The surface covered by the binder was built mostly from the target's β-strands, with a short loop at one side and a few helical residues at the rim. The target was a putative lipoprotein from Ruminococcus, and the sequence used may be only one domain of it.

Target sequence: MRRRSAAVMSVITAVMMAGCGLRSLTPATQADFGKVLEDGGYGSLEDGYTTDSEDGSTAIVPTKNGWVAGFYVCADSEVAETEFYNECNAAELEDFEDGRNYTIAEKTIGESHFYYIVVDNTCLFMEGSTENEEEMKQFAKELGYDAQ

The middle of this patch was largely apolar: Ile60, Val68, Ala69, Gly70 and Phe125, with Pro62 and Gly66 nearby. Charge lay around it, with Glu87 and Glu127 on one side and Asp47 and Lys64 on the other. The binder was a nanobody, numbered here sequentially along its chain.

Starting nanobody: QVQLVESGGGLVQPGGSLRLSCAASGSDISSYNIGWYRQAPGKQRELVAHITSSGTTNYADSVKGRFTISRDNAKNTVYLQMNSLKPEDTAVYYCNELIIFLGYPVPKGPPTDDSWGQGTQVTVSS

Backbone model:
């Protein structure tokens, strides 16, 4: 990431020491995302917008309790990281935690809660109210996208 | 929470015009993105137009060039001007708050019928 090049000596040292030896997460598929939505009673892919092509997939699903989930499967991790940081910048999320193969930005801003995470070539983006925060975290856990 | 009430529907002949109103109460509409949706009998509700708090507008292909969405923040109202009406435009029209999530307009709140107003009927027939 270009933001890491100049500040990289300080940030990389902290991130590398915090990130080394930490968890790896297993990237899910769009089908996995859809199944967790249905099994947990949160919604279904049919409630939202989906695409699926050889270049990747996108799903955007408004859930039954009013928070919204987006799930991208990208061509590779560089594309996924680019999408992740672009969306974080748009949402003004600036504090990141890294694992071996993931980066998370989770924050409450005003009455909105954001849970954004990139895992390998995938992104999970969730936005809702502060009252949705616990349910959003539970969804992430059920998808295997809980960074703790 | 903003309360939105739809009005201005009616019976009109093909080629006619109507202006729908989405009036807000309890809160200032100027900070909200507002969409007009319609639901024909036996069909799913669909977004036909939306206007952001900054004034950017978007339209479904089926209504481009015929419908115009606008806001009048002083009157706390969003309008849908519908010209050159066709029988296919017959539906109940609803307004609702929306968010732009990952570039997509998504209705704010649960997708249940409780989060929608009563709507306003538009009927286009000879």
């Amino acid at each position: 990431m270009r933001r890491r090049s100049a500040a990289v000596m300080s940030v990389i040292t902290a991130v590398m020491m915090a990130g080394c030896g930490l968890r790896s997460l297993t990237p899910a598929t769009q089908a996995d995302f859809g199944k967790v939505l249905e099994d947990g009673g949160y919604g279904s892919l049919e409630d939202g917008y989906t695409t699926d092509s050889e270049d990747g997939s996108t799903a955007i699903v408004p859930t039954k309790n009013g928070w919204v989930a987006g799930f991208y499967v990208c061509a590779d991790s560089e594309v996924a990281e680019t999408e992740f940081y672009n969306e974080c910048n748009a949402a003004e999320l600036e504090d990141f935690e890294d694992g071996r193969n993931y980066t998370i930005a989770e924050k409450t801003i005003g009455e909105s809660h954001f849970y954004y995470i990139v895992v390998d070539n995938t992104c999970l983006f969730m936005e809702g109210s502060t009252e949705n925060e616990e349910e959003m975290k539970q969804f992430a856990k059920e998808l295997g996208y809980d960074a703790q | 929470q903003v309360q939105l009430v739809e009005s201005g529907g009616g019976l009109v002949q093909p080629g006619g015009s109507l202006r729908l109103s989405c009036a807000a109460s309890g809160s200032d509409i100027s900070s909200y993105n507002i969409g007009w949706y319609r639901q024909a009998p036996g069909k799913q509700r669909e977004l036909v137009a939306h206007i952001t708090s900054s004034g950017t507008t978007n339209y479904a292909d089926s209504v481009k060039g015929r419908f115009t969405i606008s806001r009048d923040n002083a009157k706390n109202t969003v309008y849908l001007q519908m010209n050159s009406l066709k029988p296919e435009d017959t539906a109940v029209y609803y307004c609702n708050e929306l968010i732009i999530f990952l570039g997509y307009p998504v209705p704010k709140g649960p997708p249940t019928d409780d989060s929608w107003g009563q709507g306003t009927q538009v009927t286009v027939s000879s």

Its third CDR loop made the main contacts. Phe101 and Leu102 lay on the apolar middle, Tyr104 on the target's Tyr49 and Ile60, Val106 on Pro62 and Val68, and Pro111 on Lys64. Structures and outcomes alike were computed, not measured: the effects described are what a structure prediction model leads one to expect, and real binding may differ.

The first variant carried p.Phe101Leu, a change predicted to be advantageous, and it became the working design. Phe101 had covered the target's Ile60, Val68, Ala69, Gly70, Phe125 and Glu127; Leu101 kept only Val68 and Phe125 and added Tyr116. Nearby, the binder's Ile99 gained Val68 and Glu127, and the backbone of Gln1 gained a hydrogen bond to Glu111. The smaller side chain touched less, so its own contacts do not explain the gain.

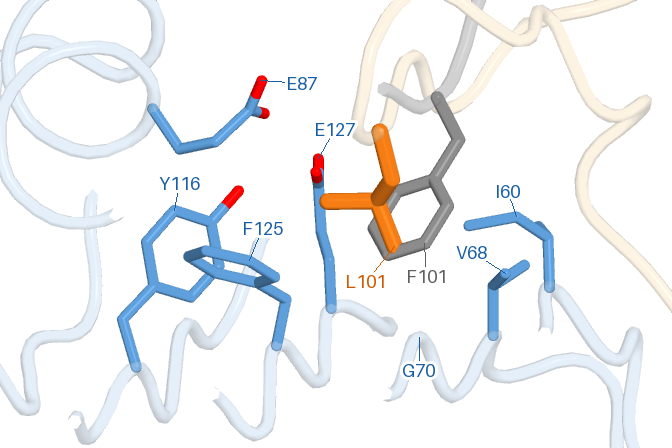
p.Phe101Leu, with the old side chain in gray, the new one in orange and target residues including Ile60, Val68, Tyr116 and Phe125 in blue. Dashes in these pictures mark polar contacts in a single prediction; the text follows the consensus of the predictions, so the two can differ.

The next variant combined p.Tyr32Asn, p.Leu101Thr, p.Leu102Arg and p.Tyr104Leu. Together they were predicted to be severely damaging, and the working design stayed as it was. Before the changes, Leu102 had rested on the target's Ile60, Glu83, Glu87 and Phe125, with its backbone hydrogen-bonded to Glu87, while Tyr104 had packed on Ile60 and hydrogen-bonded to Tyr49. Tyr32 had made only slight contact with Glu111. The model settled on no reliable placement for the variant. Polar Thr101 and charged Arg102 probably suited the apolar middle poorly, though no single change can be blamed.

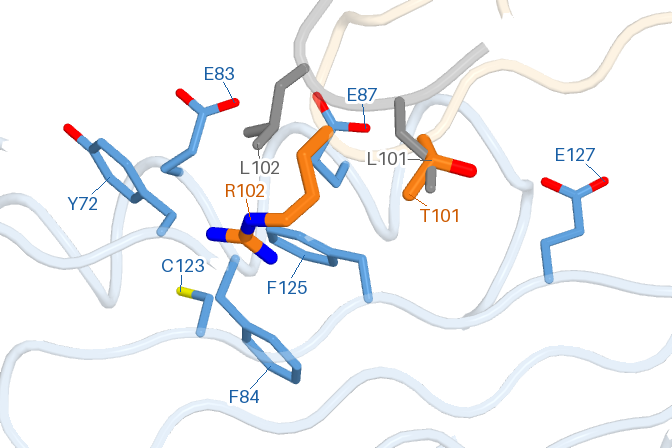
p.Leu101Thr and p.Leu102Arg, with the variant laid onto the earlier design's pose, near target residues Tyr72, Glu83, Glu87 and Phe125.

With p.Gly26Lys, p.Leu102Phe, p.Tyr104Phe and p.Pro110Leu introduced together, the prediction was again strongly damaging, and nothing was carried forward. Gly26 had made no lasting contact and Pro110 had packed on the target's Gly66. Phe104 lacks the hydroxyl of tyrosine, so the hydrogen bond to Tyr49 could not have been kept; that may have contributed. No dependable bound arrangement emerged from which to separate the four effects.

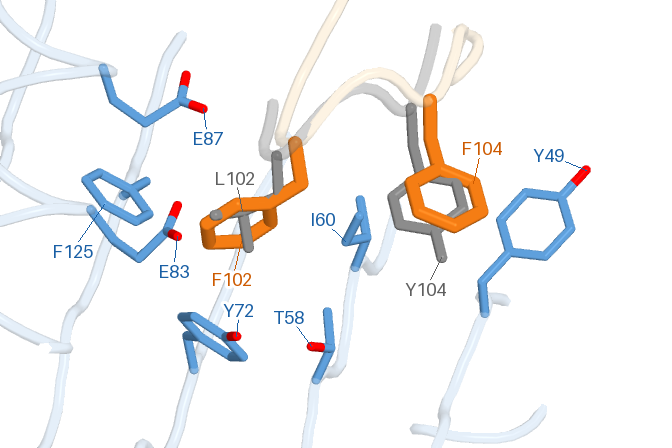
p.Leu102Phe and p.Tyr104Phe, near target residues Tyr49, Ile60, Glu87 and Phe125.

A variant with p.Leu102Gly and p.Gly109Leu was predicted to be damaging, though less drastically, and was set aside. Gly102 kept the backbone hydrogen bond to the target's Glu87 but lost every side-chain contact. Leu109 only grazed Pro62, and the backbone-to-backbone hydrogen bond between Gly109 and Gly66 disappeared. The binder shifted, and Leu101 exchanged Val68 and Tyr116 for Ile60 and Glu87. Loss of the apolar side chain at 102 is a likely part of the cost, but the pair was not separated.

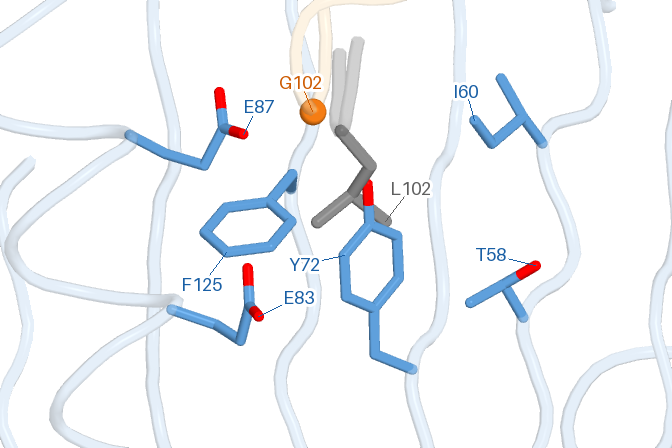
p.Leu102Gly, near target residues Ile60, Tyr72, Glu83, Glu87 and Phe125.

Four changes, p.Leu101Val, p.Leu102Arg, p.Gly103Gln and p.Pro110Gln, made up the following variant. Its predicted effect was heavily damaging, so the working design remained in place. Gly103 had only brushed the target's Glu87, whereas Leu101, Leu102 and Pro110 had all been packed against the surface. Arg102 could in principle have been drawn to the nearby acidic residues, but it also replaced an apolar side chain resting on Ile60 and Phe125, which may have outweighed any attraction. The variant's placement was too uncertain to say more.

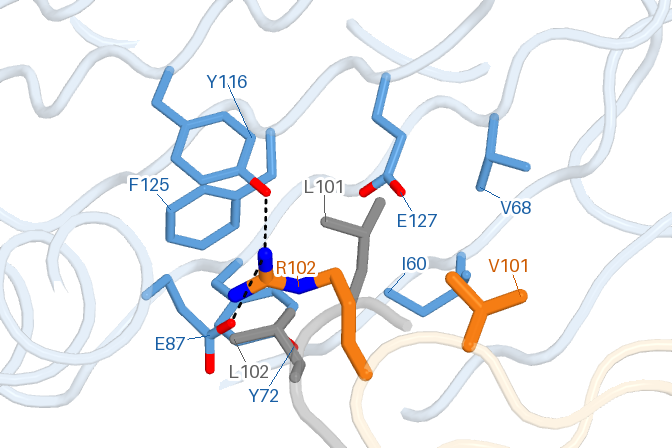
p.Leu101Val and p.Leu102Arg, near target residues Ile60, Val68, Glu87, Tyr116 and Phe125.

On its own, p.Asp113Ser was predicted to be tolerated, with little change either way, and it was not carried forward. Asp113 had no steady partner; Ser113 lightly touched the target's Lys64. Elsewhere, Lys108 gained Gly66 and Pro110 gained Asp47 and Lys64, while Leu101 lost Val68 and Tyr116 and Gln1 lost its bond to Glu111. Since Asp113 had been making no lasting contact, removing its charge probably cost little.

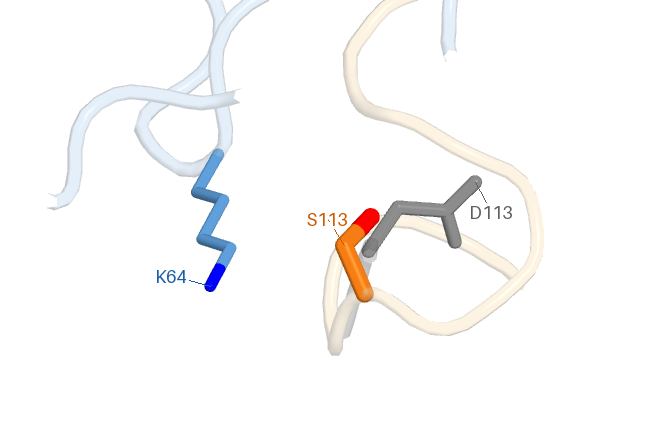
p.Asp113Ser, with the old binder laid onto the new pose, near target residue Lys64.

Another variant brought together p.Leu101Phe, p.Pro110Ala, p.Thr112Ser and p.Asp113Ser. The set was predicted to be advantageous and became the working design, returning position 101 to its starting residue. Phe101 now spread over the target's Ile60, Val68, Ala69, Gly70, Phe125, Met126 and Glu127. Ala110 packed on Asp47 and Lys64 and formed a backbone-to-backbone hydrogen bond with Thr63; Ser113 packed on Lys64, which Ser112 only skimmed. The binder also shifted, bringing Pro107 onto Pro62 and Pro111 onto Asp47, at the cost of Leu102's contact with Glu83 and its backbone bond to Glu87. The broad aromatic contact may have helped, but the benefit belongs to the set.

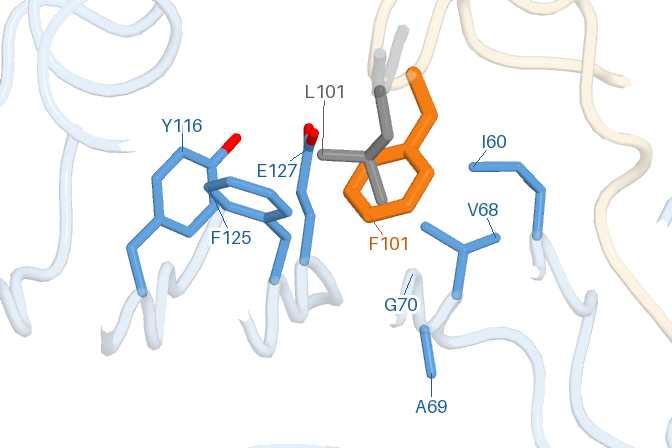
p.Leu101Phe, near target residues Ile60, Val68, Ala69, Gly70, Tyr116, Phe125 and Glu127.

Next came p.Pro107Glu with p.Ser113Gln, a pairing predicted to be severely damaging and therefore not kept. Glu107 retained only a faint touch on the target's Pro62, and Gln113 lost its hold on Lys64. Ala110 and Pro111 both came away from Asp47. Placing a negative charge where proline had met proline was probably unfavorable, although the change at 113 may have shared in the loss.

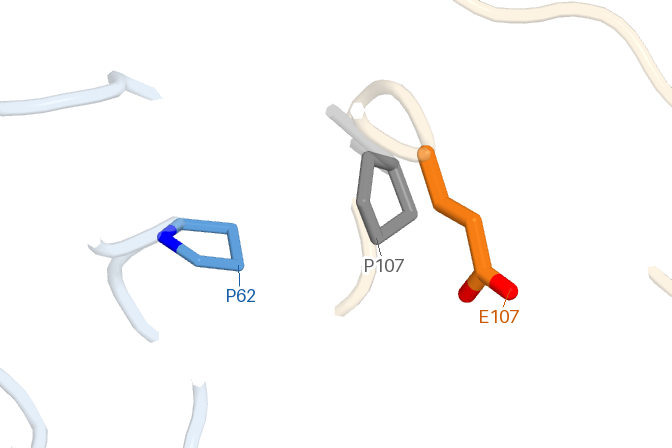
p.Pro107Glu, near target residue Pro62.

The variant with p.Phe101Tyr and p.Leu102Asp was also predicted to be strongly damaging, leaving the working design unchanged. Phe101 had its wide apolar contact, and Leu102 had sat on the target's Ile60, Tyr72, Glu87 and Phe125. Asp102 would have brought negative charge close to Glu87, a plausible source of repulsion. No trustworthy complex was obtained, and the contribution of Tyr101 remained unresolved.

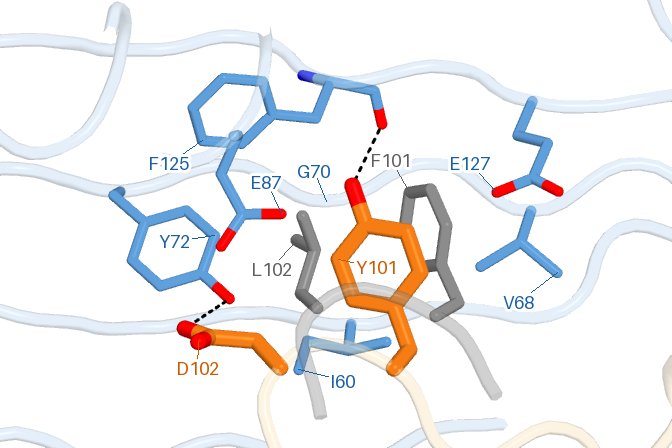
p.Phe101Tyr and p.Leu102Asp, near target residues Ile60, Val68, Tyr72, Glu87 and Phe125.

As a single change, p.Lys108Val was predicted to be tolerated, essentially level with the working design, which was retained. Lys108 had made slight contact with the target's Thr63 and Gly66; Val108 packed on Gly66. The lysine's charge had no evident partner here, so losing it probably mattered little.

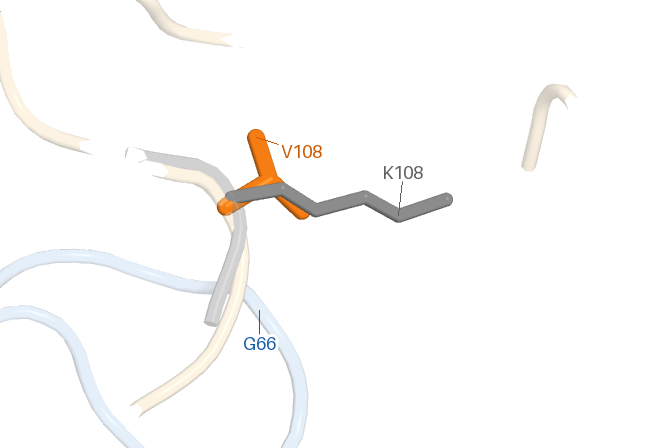
p.Lys108Val, near target residue Gly66.

Then p.Lys108Leu was paired with p.Gly109Trp. This variant was predicted to be advantageous and became the working design. Leu108 packed on the target's Gly66, while Trp109 covered Asn65 and Gly66, where Gly109 had only skirted Pro62 and Thr63. Ala110 gained packing on Thr63, and the side chain of Ser113 gained a hydrogen bond to the backbone of Lys64. The large aromatic surface of Trp109 is a reasonable explanation, but neither change was tested alone.

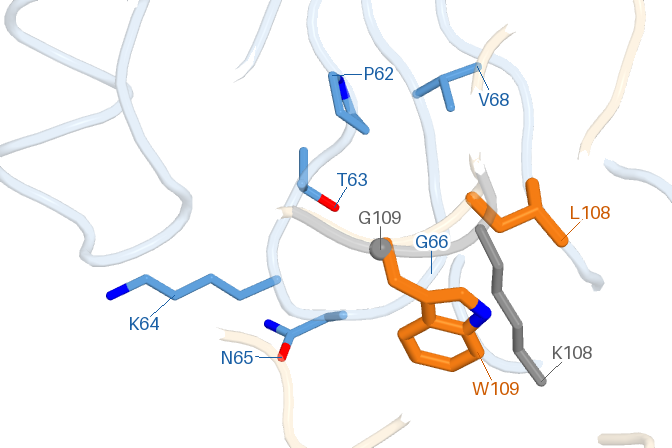
p.Lys108Leu and p.Gly109Trp, near target residues Pro62, Thr63, Lys64, Asn65, Gly66 and Val68.

When p.Phe101Tyr appeared with p.Pro107Ser, the result was predicted to be severely damaging, and neither change was kept. Phe101 had covered the apolar middle and Pro107 had packed on the target's Pro62. Both replacements added a hydroxyl to a largely apolar contact, which may have been unwelcome. The model gave no clear bound state to show which mattered more.

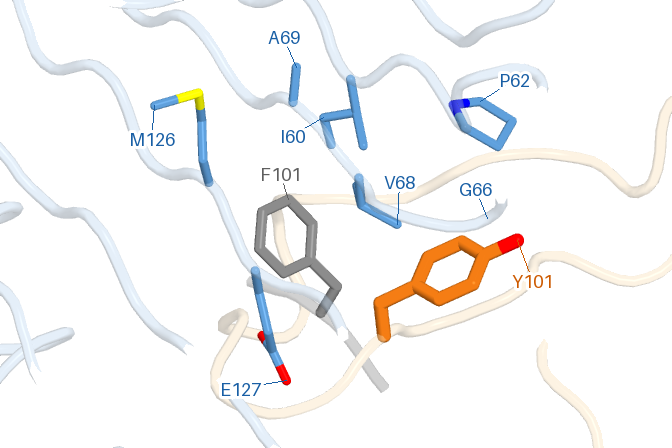
p.Phe101Tyr, near target residues Ile60, Val68, Ala69, Met126 and Glu127.

For p.Val106Pro with p.Leu108Val, the prediction was once more strongly damaging, and the working design stood. Val106 had packed on the target's Ile60, Pro62 and Val68, and Leu108 on Gly66. Proline restricts the backbone, so Pro106 may have disturbed the loop. Valine at 108 had been tolerated in an earlier background, but the two changes were not separated here, and no stable interface was predicted.

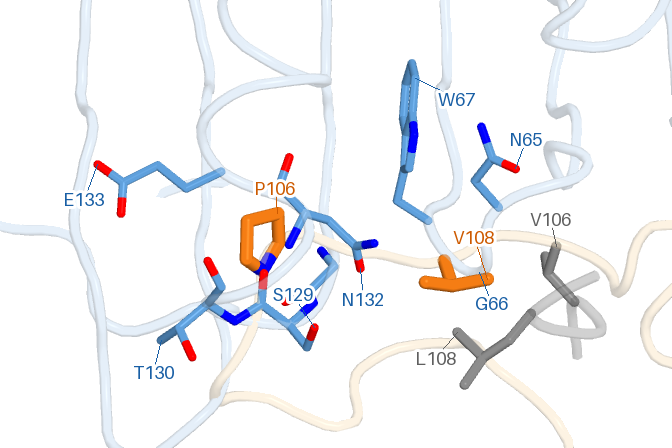
p.Val106Pro and p.Leu108Val, with the variant laid onto the earlier design's pose, near target residues Asn65, Gly66, Trp67 and Gly128.

Another combination held p.Phe101Tyr and p.Ser112Gly. It was predicted to be severely damaging and was not carried forward. Ser112 had made only a glancing contact with the target's Lys64, whereas Phe101 had been central to the interface. The added polarity of Tyr101 is therefore a plausible contributor, though the missing interface prevented a firmer reading.

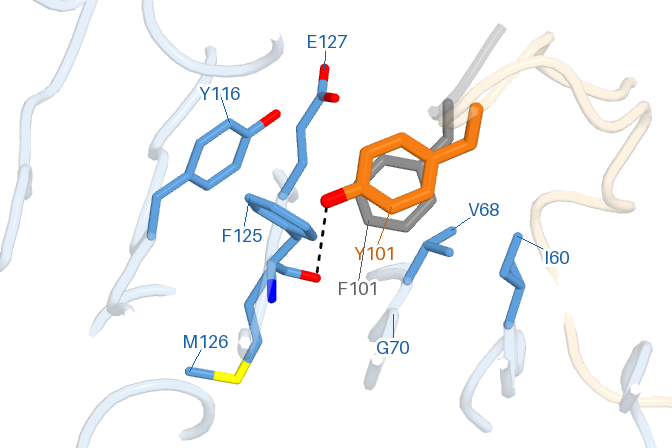
p.Phe101Tyr, near target residues Ile60, Val68, Gly70, Phe125 and Met126.

The variant that followed contained p.Tyr104Met, p.Trp109Val, p.Pro111Arg and p.Ser112Trp. Together these were predicted to be strongly damaging, and the working design was retained. Met104 still packed on the target's Ile60. Arg111 kept Asp47, added Tyr49 and formed a backbone-to-backbone hydrogen bond with Asp47; the side chain of Trp112 hydrogen-bonded to the backbone of Glu46. Against these gains, Val109 lost Asn65 and Gly66, Val106 and Pro107 left Pro62, and Ala110 lost its backbone bond to Thr63. Valine's smaller surface may explain part of the loss at 109, but not the whole result.

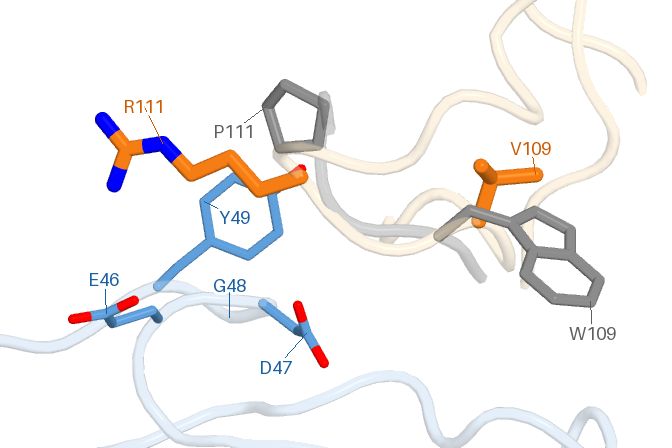
p.Trp109Val and p.Pro111Arg, with the old binder laid onto the new pose, near target residues Glu46, Asp47, Gly48 and Tyr49.

That closed the series. The best design overall was the variant reached with p.Lys108Leu and p.Gly109Trp, predicted to be a large improvement on the starting nanobody.

Final nanobody: QVQLVESGGGLVQPGGSLRLSCAASGSDISSYNIGWYRQAPGKQRELVAHITSSGTTNYADSVKGRFTISRDNAKNTVYLQMNSLKPEDTAVYYCNELIIFLGYPVPLWAPSSDSWGQGTQVTVSS

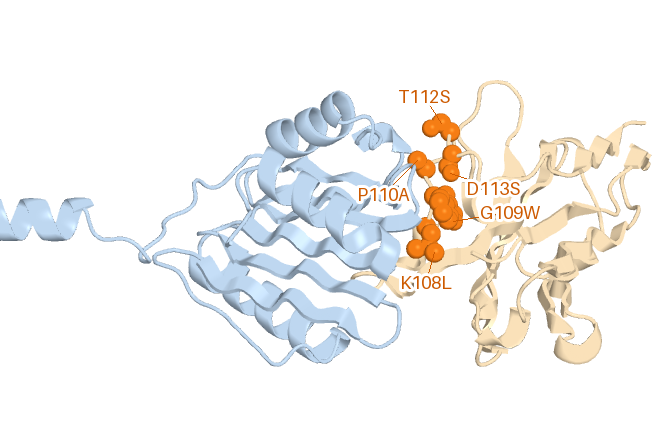
The whole final complex, with the target in pale blue, the binder in pale orange and the side chains that differ from the start as orange spheres.

For this target, the predictions favored an apolar core at binder positions 101 and 102. Phenylalanine at 101 gave the broadest cover, and leucine also served in an earlier background; tyrosine appeared only in failing combinations, so its own effect is unproven. Leucine at 102 was never replaced without loss, but always alongside other changes. Valine at 106 and proline at 107 suited the Ile60, Pro62 and Val68 region, where added charge, polarity or a proline at 106 looked risky.

Near Asn65 and Gly66, a small apolar residue at 108 and a broad aromatic one at 109 were favored, the latter only as part of a pair. Alanine at 110, proline at 111 and serine at 113 fitted the edge formed by Asp47, Thr63 and Lys64. Tyrosine at 104 kept contact with Ile60, though its replacements were never tested alone. The safest course the predictions suggest is to preserve the apolar center and keep the loop seated on Pro62 and Thr63: new polar contacts at the rim did not make up for losing that fit.